# A nanobody against the helical face of an acyl carrier protein

The target, a bacterial acyl carrier protein, presents a surface where exposed aromatic and aliphatic side chains lie close to carboxylates. A binder has to cover the greasy parts while giving their polar neighbours acceptable partners. All structures and binding outcomes here come from prediction, and none has been measured.

Target sequence: MKEIILSILLSIRPEAEFKQSVNFLEDGYLDSFDIIILVSELEKEFNILIPGEQVSPENFMNISTIVSLLDSLINK

Starting nanobody: QVKLEESGGGLVQAGGSLRLSCAASGRTFSRYSLGWFRQTPGKERELVAAIRASGDRTHYADSVKGRFTISRDNAKSTVYLQMNSLKPEDTAVYYCAAPLGGSLELYWGPGTQVTVSS

Here is the predicted structure of the unmutated complex.
């Protein structure tokens, strides 16, 4: 799962050091435009629907928080 | 409160054109990035196009590149999707969505139907 998420992130921002970041938004690696694309790519890859209210800095700040969000949506 | 409302959908023949509008109300509209998604019954929604708040970056799905153009008019608080060379497979409900403010929560419009007949 983490490697797939990293691949998606790099397709959006190839220059960013996502593996080393604990907060993508604070580090300036993603903006609101990138979040739109990221949500779409995650929904497509994992065959899920991400509710709009769960699109938040808390859930999208690093790879580990994204994994936790996806696990919760897949295992429903 | 921010509200998004799509308009401009309808029935059109293949090869035709439509322009969708997404009107937003609320503070600081010019600071919102916005995406157009579409959904066909029985299928998952897909991102069609997105535009950065500043307007300096756009993104398109491969299936619409060269046919669709996203643009924004911040004075009118509106984002447009110009759809040219329409095909029957473009038939879907089209939604606009925006991640708002520091919360990033995606707000969605109610959708507008686009039907392309052969």
């Amino acid at each position: 799962m983490k490697e797939i998420i990293l691949s998606i992130l790099l397709s959006i921002r190839p220059e960013a050091e996502f593996k080393q970041s604990v907060n993508f938004l604070e580090d300036g690696y993603l903006d609101s435009f990138d979040i739109i694309i990221l949500v779409s790519e995650l929904e497509k890859e994992f065959n899920i629907l991400i509710p709009g209210e769960q699109v938040s800095p808390e859930n999208f700040m690093n790879i580990s928080t994204i994994v936790s969000l996806l696990d919760s949506l897949i295992n429903k | 409160q921010v509200k998004l409302e799509e308009s401009g959908g309808g029935l059109v023949q293949a090869g035709g054109s439509l322009r969708l509008s997404c009107a937003a109300s609320g503070r600081t509209f010019s600071r919102y990035s916005l995406g157009w998604f579409r959904q066909t019954p029985g299928k998952e929604r897909e991102l069609v196009a997105a535009i950065r708040a500043s307007g300096d970056r756009t993104h398109y799905a491969d299936s619409v590149k060269g046919r669709f153009t996203i643009s924004r008019d911040n004075a009118k608080s509106t984002v447009y999707l110009q759809m040219n060379s329409l095909k029957p497979e473009d038939t879907a409900v089209y939604y606009c969505a925006a991640p708002l403010g520091g919360s990033l929560e995606l707000y969605w419009g109610p959708g507008t139907q686009v039907t392309v007949s052969s």

Numbering is sequential along each chain, with no antibody scheme applied. Initially, the binder's A50, R52, R57 and H59 in CDR2 surround target F33. Framework residues F37 and L47 cover target I36, while CDR3 runs from target S32 toward V55 and P57. Each design is compared with the baseline, the best design up to that point.

## CDR3 and the cradle around target F33

The first design carries G101D in CDR3 and is predicted to associate less readily than the baseline. The glycine has no persistent target contact, and the variant cannot be placed reliably, so contacts do not explain the loss.

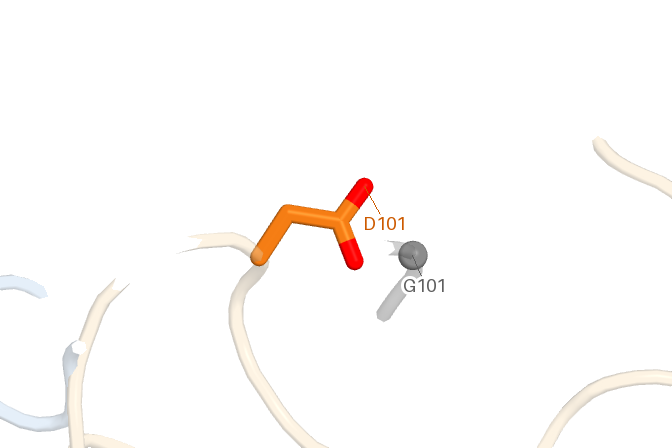
G101D is overlaid on the earlier pose with no target residue near enough to draw; close-ups show old side chains in gray, new ones in orange and target residues in blue. Only one of the repeated predictions is pictured each time, with dashes for its possible hydrogen bonds; a bond that most other predictions lack is treated as absent in the text.

A50Y+R52H, in CDR2, is likely very detrimental to binding. Both original residues lie against target F33, and R52 also forms a salt bridge with target D31. No dependable pose emerges. Tyrosine may crowd the ring and histidine may forfeit the ion pair, but their effects cannot be separated.

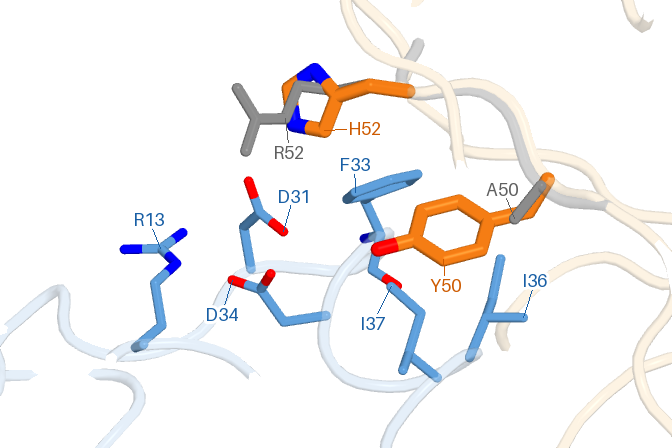
A50Y+R52H is overlaid on the earlier pose near target R13, D31, F33 and D34.

With G102S+L106H in CDR3, the complex is expected to be less stable. Binder L106 normally rests on target V55 and hydrogen-bonds to target G52, backbone to backbone. Histidine only grazes target E53, and the new serine finds no regular partner. The pose shifts, and although binder R52 gains a salt bridge to target D34, framework R45 loses its own to target E43.

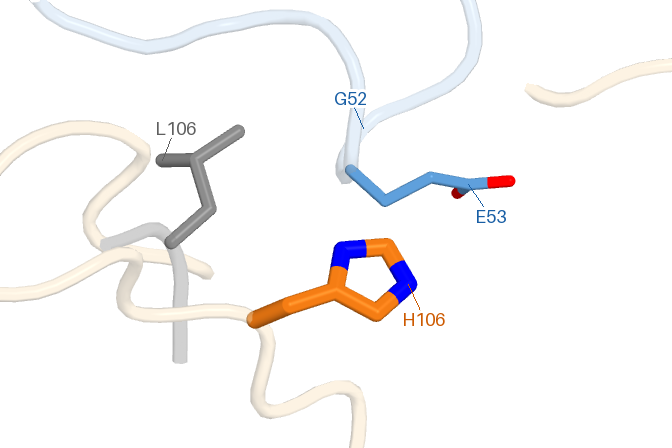
L106H appears with target G52 and E53, the old binder superposed on the new pose.

## The CDR2 rim and the surroundings of target S32

R57K is binding-neutral in the prediction. Lysine lies against target F33 as arginine does, suggesting that either long, flexible cation serves. The baseline keeps arginine.

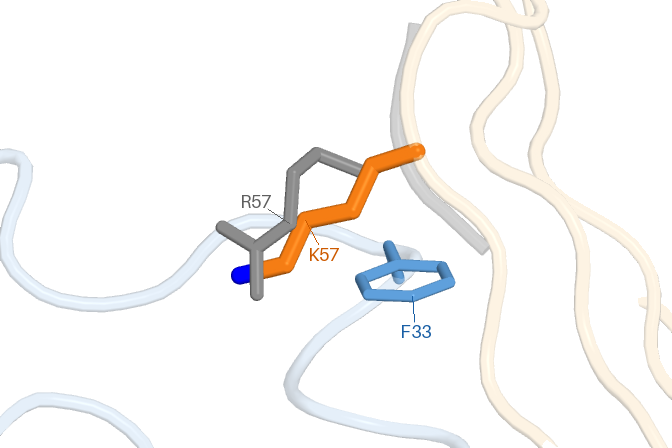
R57K is shown beside target F33.

The I51V variant is predicted to associate about as readily as the baseline. Both side chains only brush target F33, so the missing carbon presumably matters little. Isoleucine stays.

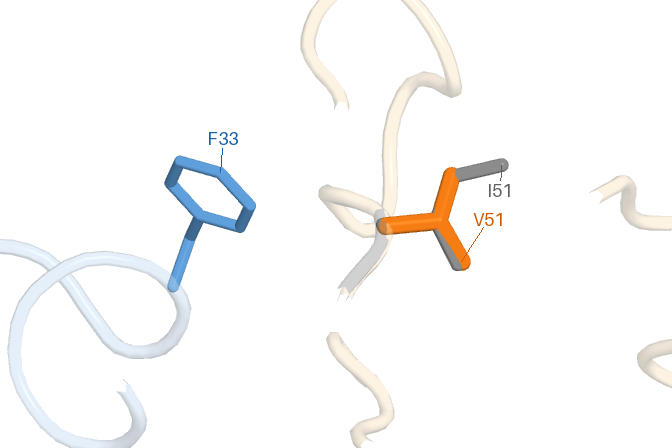
I51V is shown with target F33.

T58L+P99S is likely to benefit binding greatly and becomes the baseline. Binder position 58 remains marginal to target F33. In CDR3, serine keeps proline's contacts with target S32 and I36, adds I35, and hydrogen-bonds to the S32 backbone. Further along, binder L104 gains a backbone bond to target S56, and binder E105 no longer sits near the like charge of target E53. Removing the proline ring may let the loop settle, though this design alone cannot assign credit.

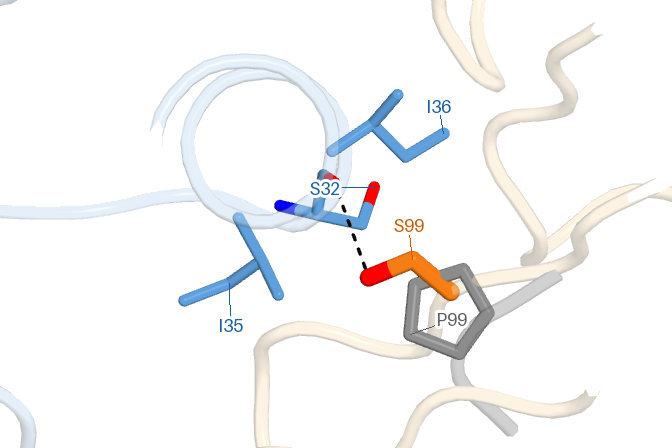
P99S is shown with target S32, I35 and I36.

If the binder acquires I51V+L100M, the modelled complex is much less stable, and it adopts a different pose. Binder L100 merely skims target S32, and methionine skims target D31 instead. The earlier tolerance of I51V casts suspicion on methionine, but it is not tested alone and these faint contacts offer no explanation.

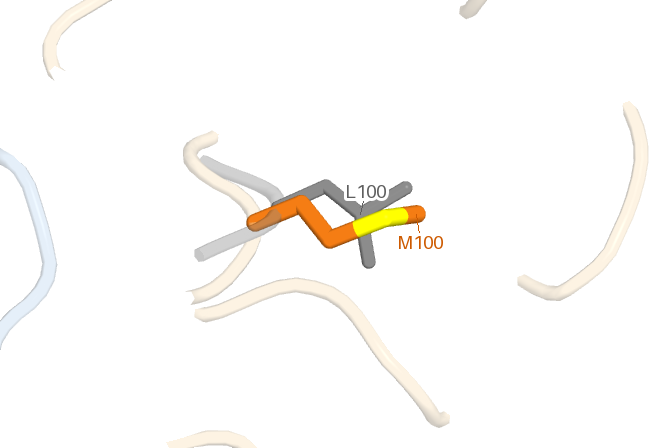
L100M is shown with the old binder superposed on the new pose and no target residue close enough to draw.

R57P+H59L is predicted to hinder binding severely. In this baseline, binder R57 contacts target F33 and pairs with target D34, while binder H59 covers target F33 and I37. The variant has no reliable pose. Proline removes a charge and constrains the backbone, and leucine removes a flat ring; either could be responsible.

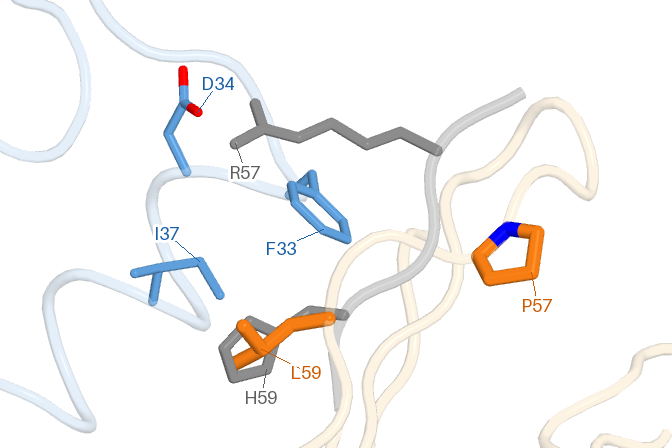
R57P+H59L is overlaid on the earlier pose beside target F33, D34 and I37.

The A50I variant is expected to associate far less readily, and it too cannot be placed with confidence. Alanine's methyl group sits directly against target F33, probably leaving no room for a branched side chain. Crowding would also fit the earlier design containing A50Y.

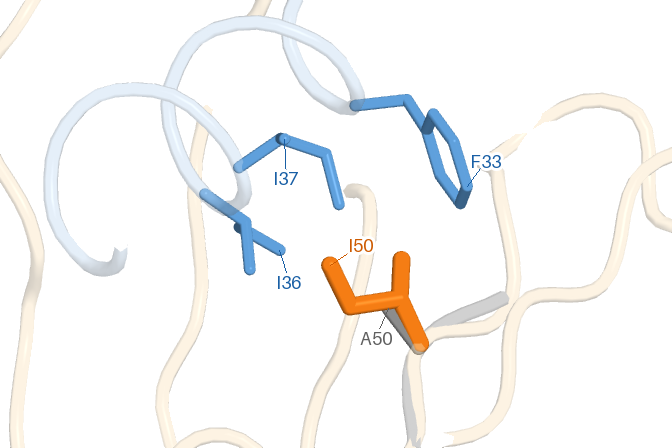
A50I is overlaid on the earlier pose near target F33, I36 and I37.

## The target's V55 loop and the edges of the helix

E105G, in CDR3, is likely beneficial and is carried forward. The glutamate by now hardly reaches target V55, whereas glycine restores a backbone hydrogen bond to it that the starting design had. Binder R45 also recovers a bond to the target I50 backbone, though the R57 salt bridge to target D34 and the S99 bond to target S32 lapse. Glycine's flexibility plausibly helps the two backbones meet.

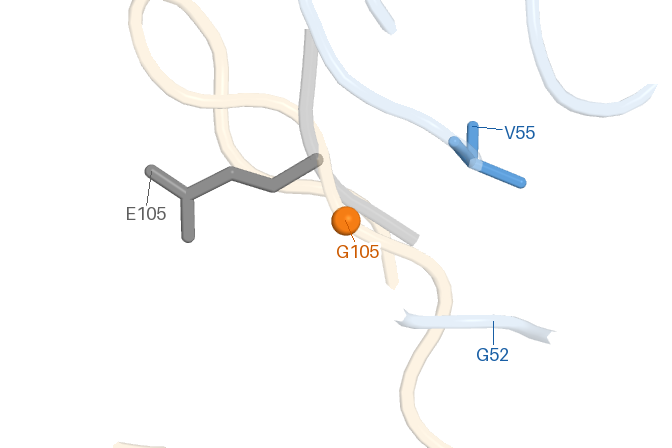
E105G is shown with target G52 and V55.

With the reversion L58T, the complex should be about as stable as before. Neither residue does more than graze target F33. This points to P99S as the source of the earlier gain, although the background has since changed. The baseline retains leucine.

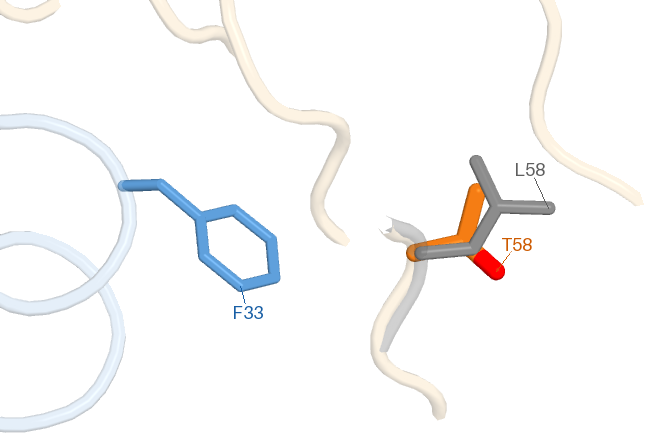
L58T is shown beside target F33.

For this binder, R57F is predicted to hinder binding badly. Arginine lies along target F33, but offering that ring an aromatic partner yields no credible pose. Since lysine is tolerated, the position seems to need flexibility, positive charge or both.

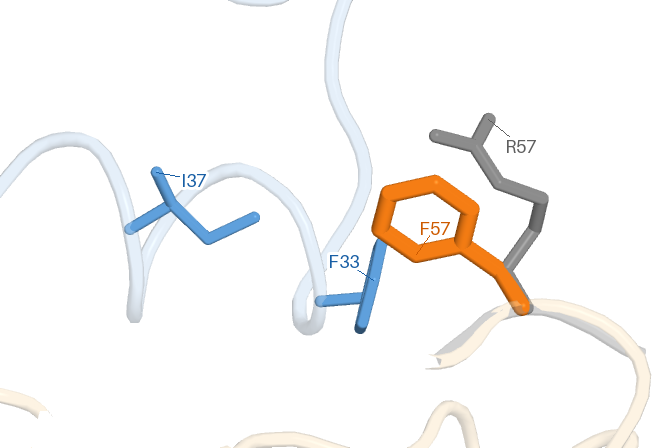
R57F is overlaid on the earlier pose with target F33 and I37.

The L58A+S99T variant is modelled as associating about as readily as the baseline and is not adopted. Alanine remains peripheral to target F33, and threonine matches serine's packing against target S32 and I36. Either small hydroxyl side chain apparently fits there.

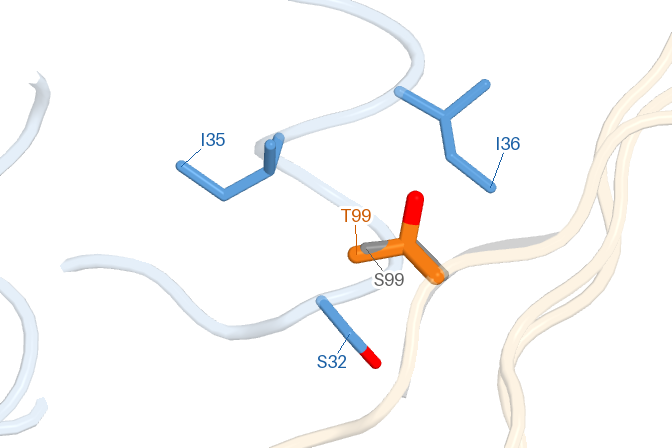
S99T is shown with target S32, I35 and I36.

G102Y, in CDR3, is likely to be strongly detrimental. Glycine just reaches target P57, while tyrosine spreads across target F24, L25, L30, I35, P57 and F60. Meanwhile, binder L104 loses target L25 and S32. The ring seems to compete for the patch that leucine occupies, so extra hydrophobic contact need not mean a better fit.

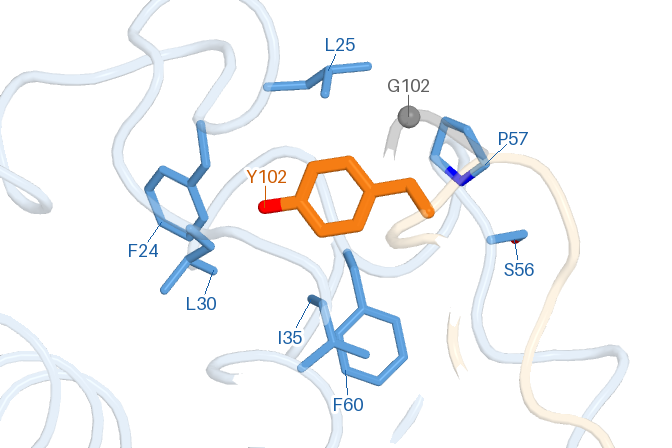
G102Y appears among target F24, L25, L30, I35, P57 and F60, the old binder superposed on the new pose.

## The binder's strands facing target F33 and I36

Adding I51W+H59F in CDR2 gives a much less stable predicted complex. Tryptophan makes no lasting target contact, and phenylalanine keeps histidine's contact with target I37 but loses F33. The pose slides, and binder S33 in CDR1 gives up its hydrogen bonds to target S32 and the F33 backbone. Either replacement could drive the movement.

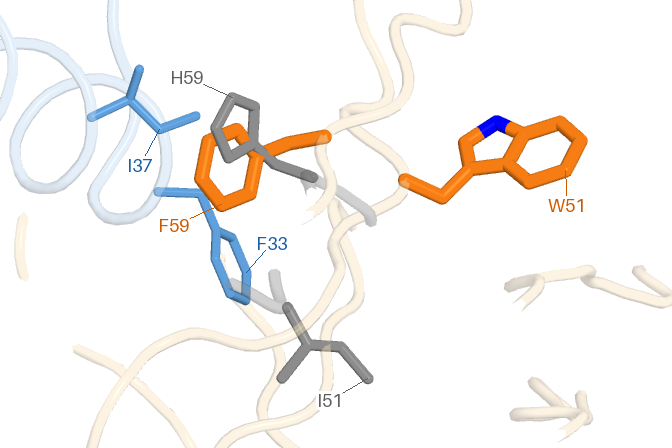
I51W+H59F is shown with target F33 and I37.

G35E+I51S is expected to hinder binding greatly and gives no trustworthy pose. Binder G35, in CDR1, lies just within reach of target I36, so glutamate may force a charge against a hydrophobic surface. Serine at binder position 51, which hardly meets target F33, could instead weaken the nanobody's own packing.

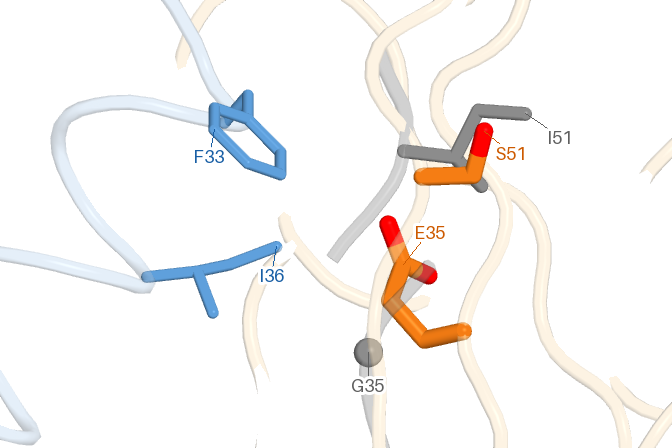
G35E+I51S is shown with target F33 and I36.

## CDR3 between target S32 and P57

G101D, tried on the present baseline, gives a variant predicted to associate more readily, and it is kept. Where glycine only brushes target S32, aspartate hydrogen-bonds to both its side chain and its backbone, apparently outweighing repulsion from nearby target D31. The same replacement scored worse on the starting design. T58L, P99S and E105G have arrived since, and the latter two may position the loop so that the carboxylate can reach.

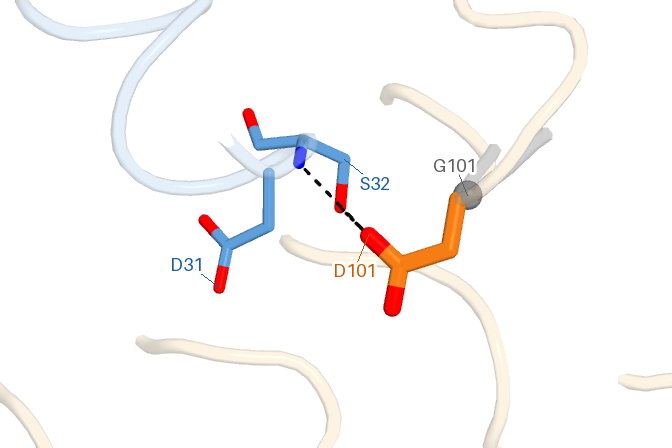
G101D is shown with target D31 and S32.

L104A is likely very detrimental to binding. Leucine nestles among target L25, S32, I35 and P57, whereas alanine reaches only S56 and P57. The shorter side chain presumably leaves the hydrophobic patch underfilled.

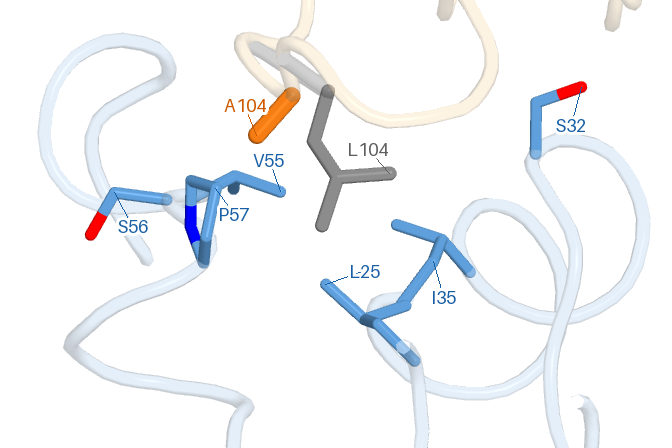
L104A is shown with target L25, S32, I35, S56 and P57.

With L104W, the computed complex is much less stable. Tryptophan retains target L25, I35 and P57 and adds L30 and F60, but loses S32. The contacts alone do not account for so large a drop; together with the alanine result, it suggests a pocket matched to leucine's size and shape.

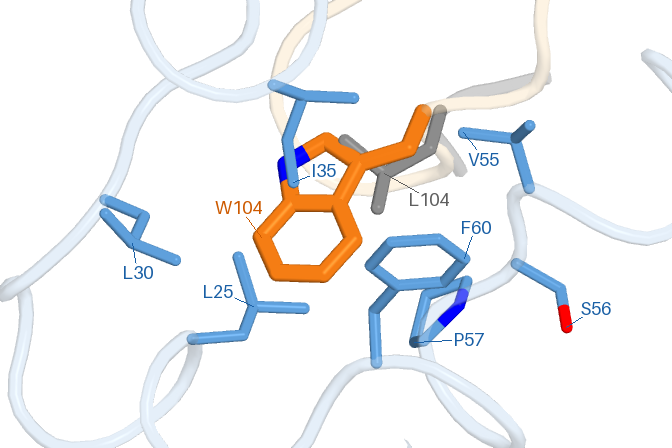
L104W is shown with target L25, L30, I35, P57 and F60.

## What this surface asks of a binder

The best design combines T58L, P99S, G101D and E105G. It has a confidently modelled interface and is predicted to bind far better than the starting nanobody.

Final sequence: QVKLEESGGGLVQAGGSLRLSCAASGRTFSRYSLGWFRQTPGKERELVAAIRASGDRLHYADSVKGRFTISRDNAKSTVYLQMNSLKPEDTAVYYCAASLDGSLGLYWGPGTQVTVSS

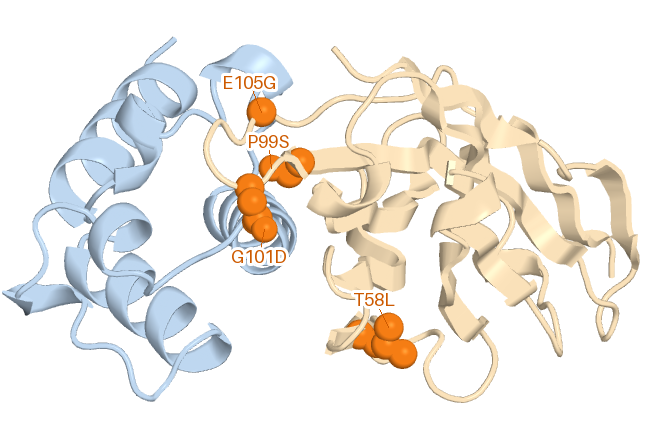
The final complex shows the target in pale blue and the binder in pale orange, with side chains that differ from the start as orange spheres.

The predictions favor a close cradle for target F33, with small A50, a flexible cation at binder position 57, and R52 and H59 retained. Binder F37 and L47 cover target I36, while R52 and R45 pair with target D31 and E43 respectively, although none of these four is tested individually.

Around target S32 they favor small polar groups on the binder: S33, serine or threonine at 99, and aspartate at 101 once the rest of CDR3 accommodates it. The patch formed by target L25, I35 and P57 prefers leucine at binder position 104. Binder G105 and L106 then supply backbone bonds to target V55 and G52, while binder position 58 tolerates several side chains.

The predictions argue against bulk at binder positions 50 and 102, phenylalanine at 57, and either alanine or tryptophan at 104. On this surface, they reward fit and well-placed hydrogen bonds over added hydrophobic area.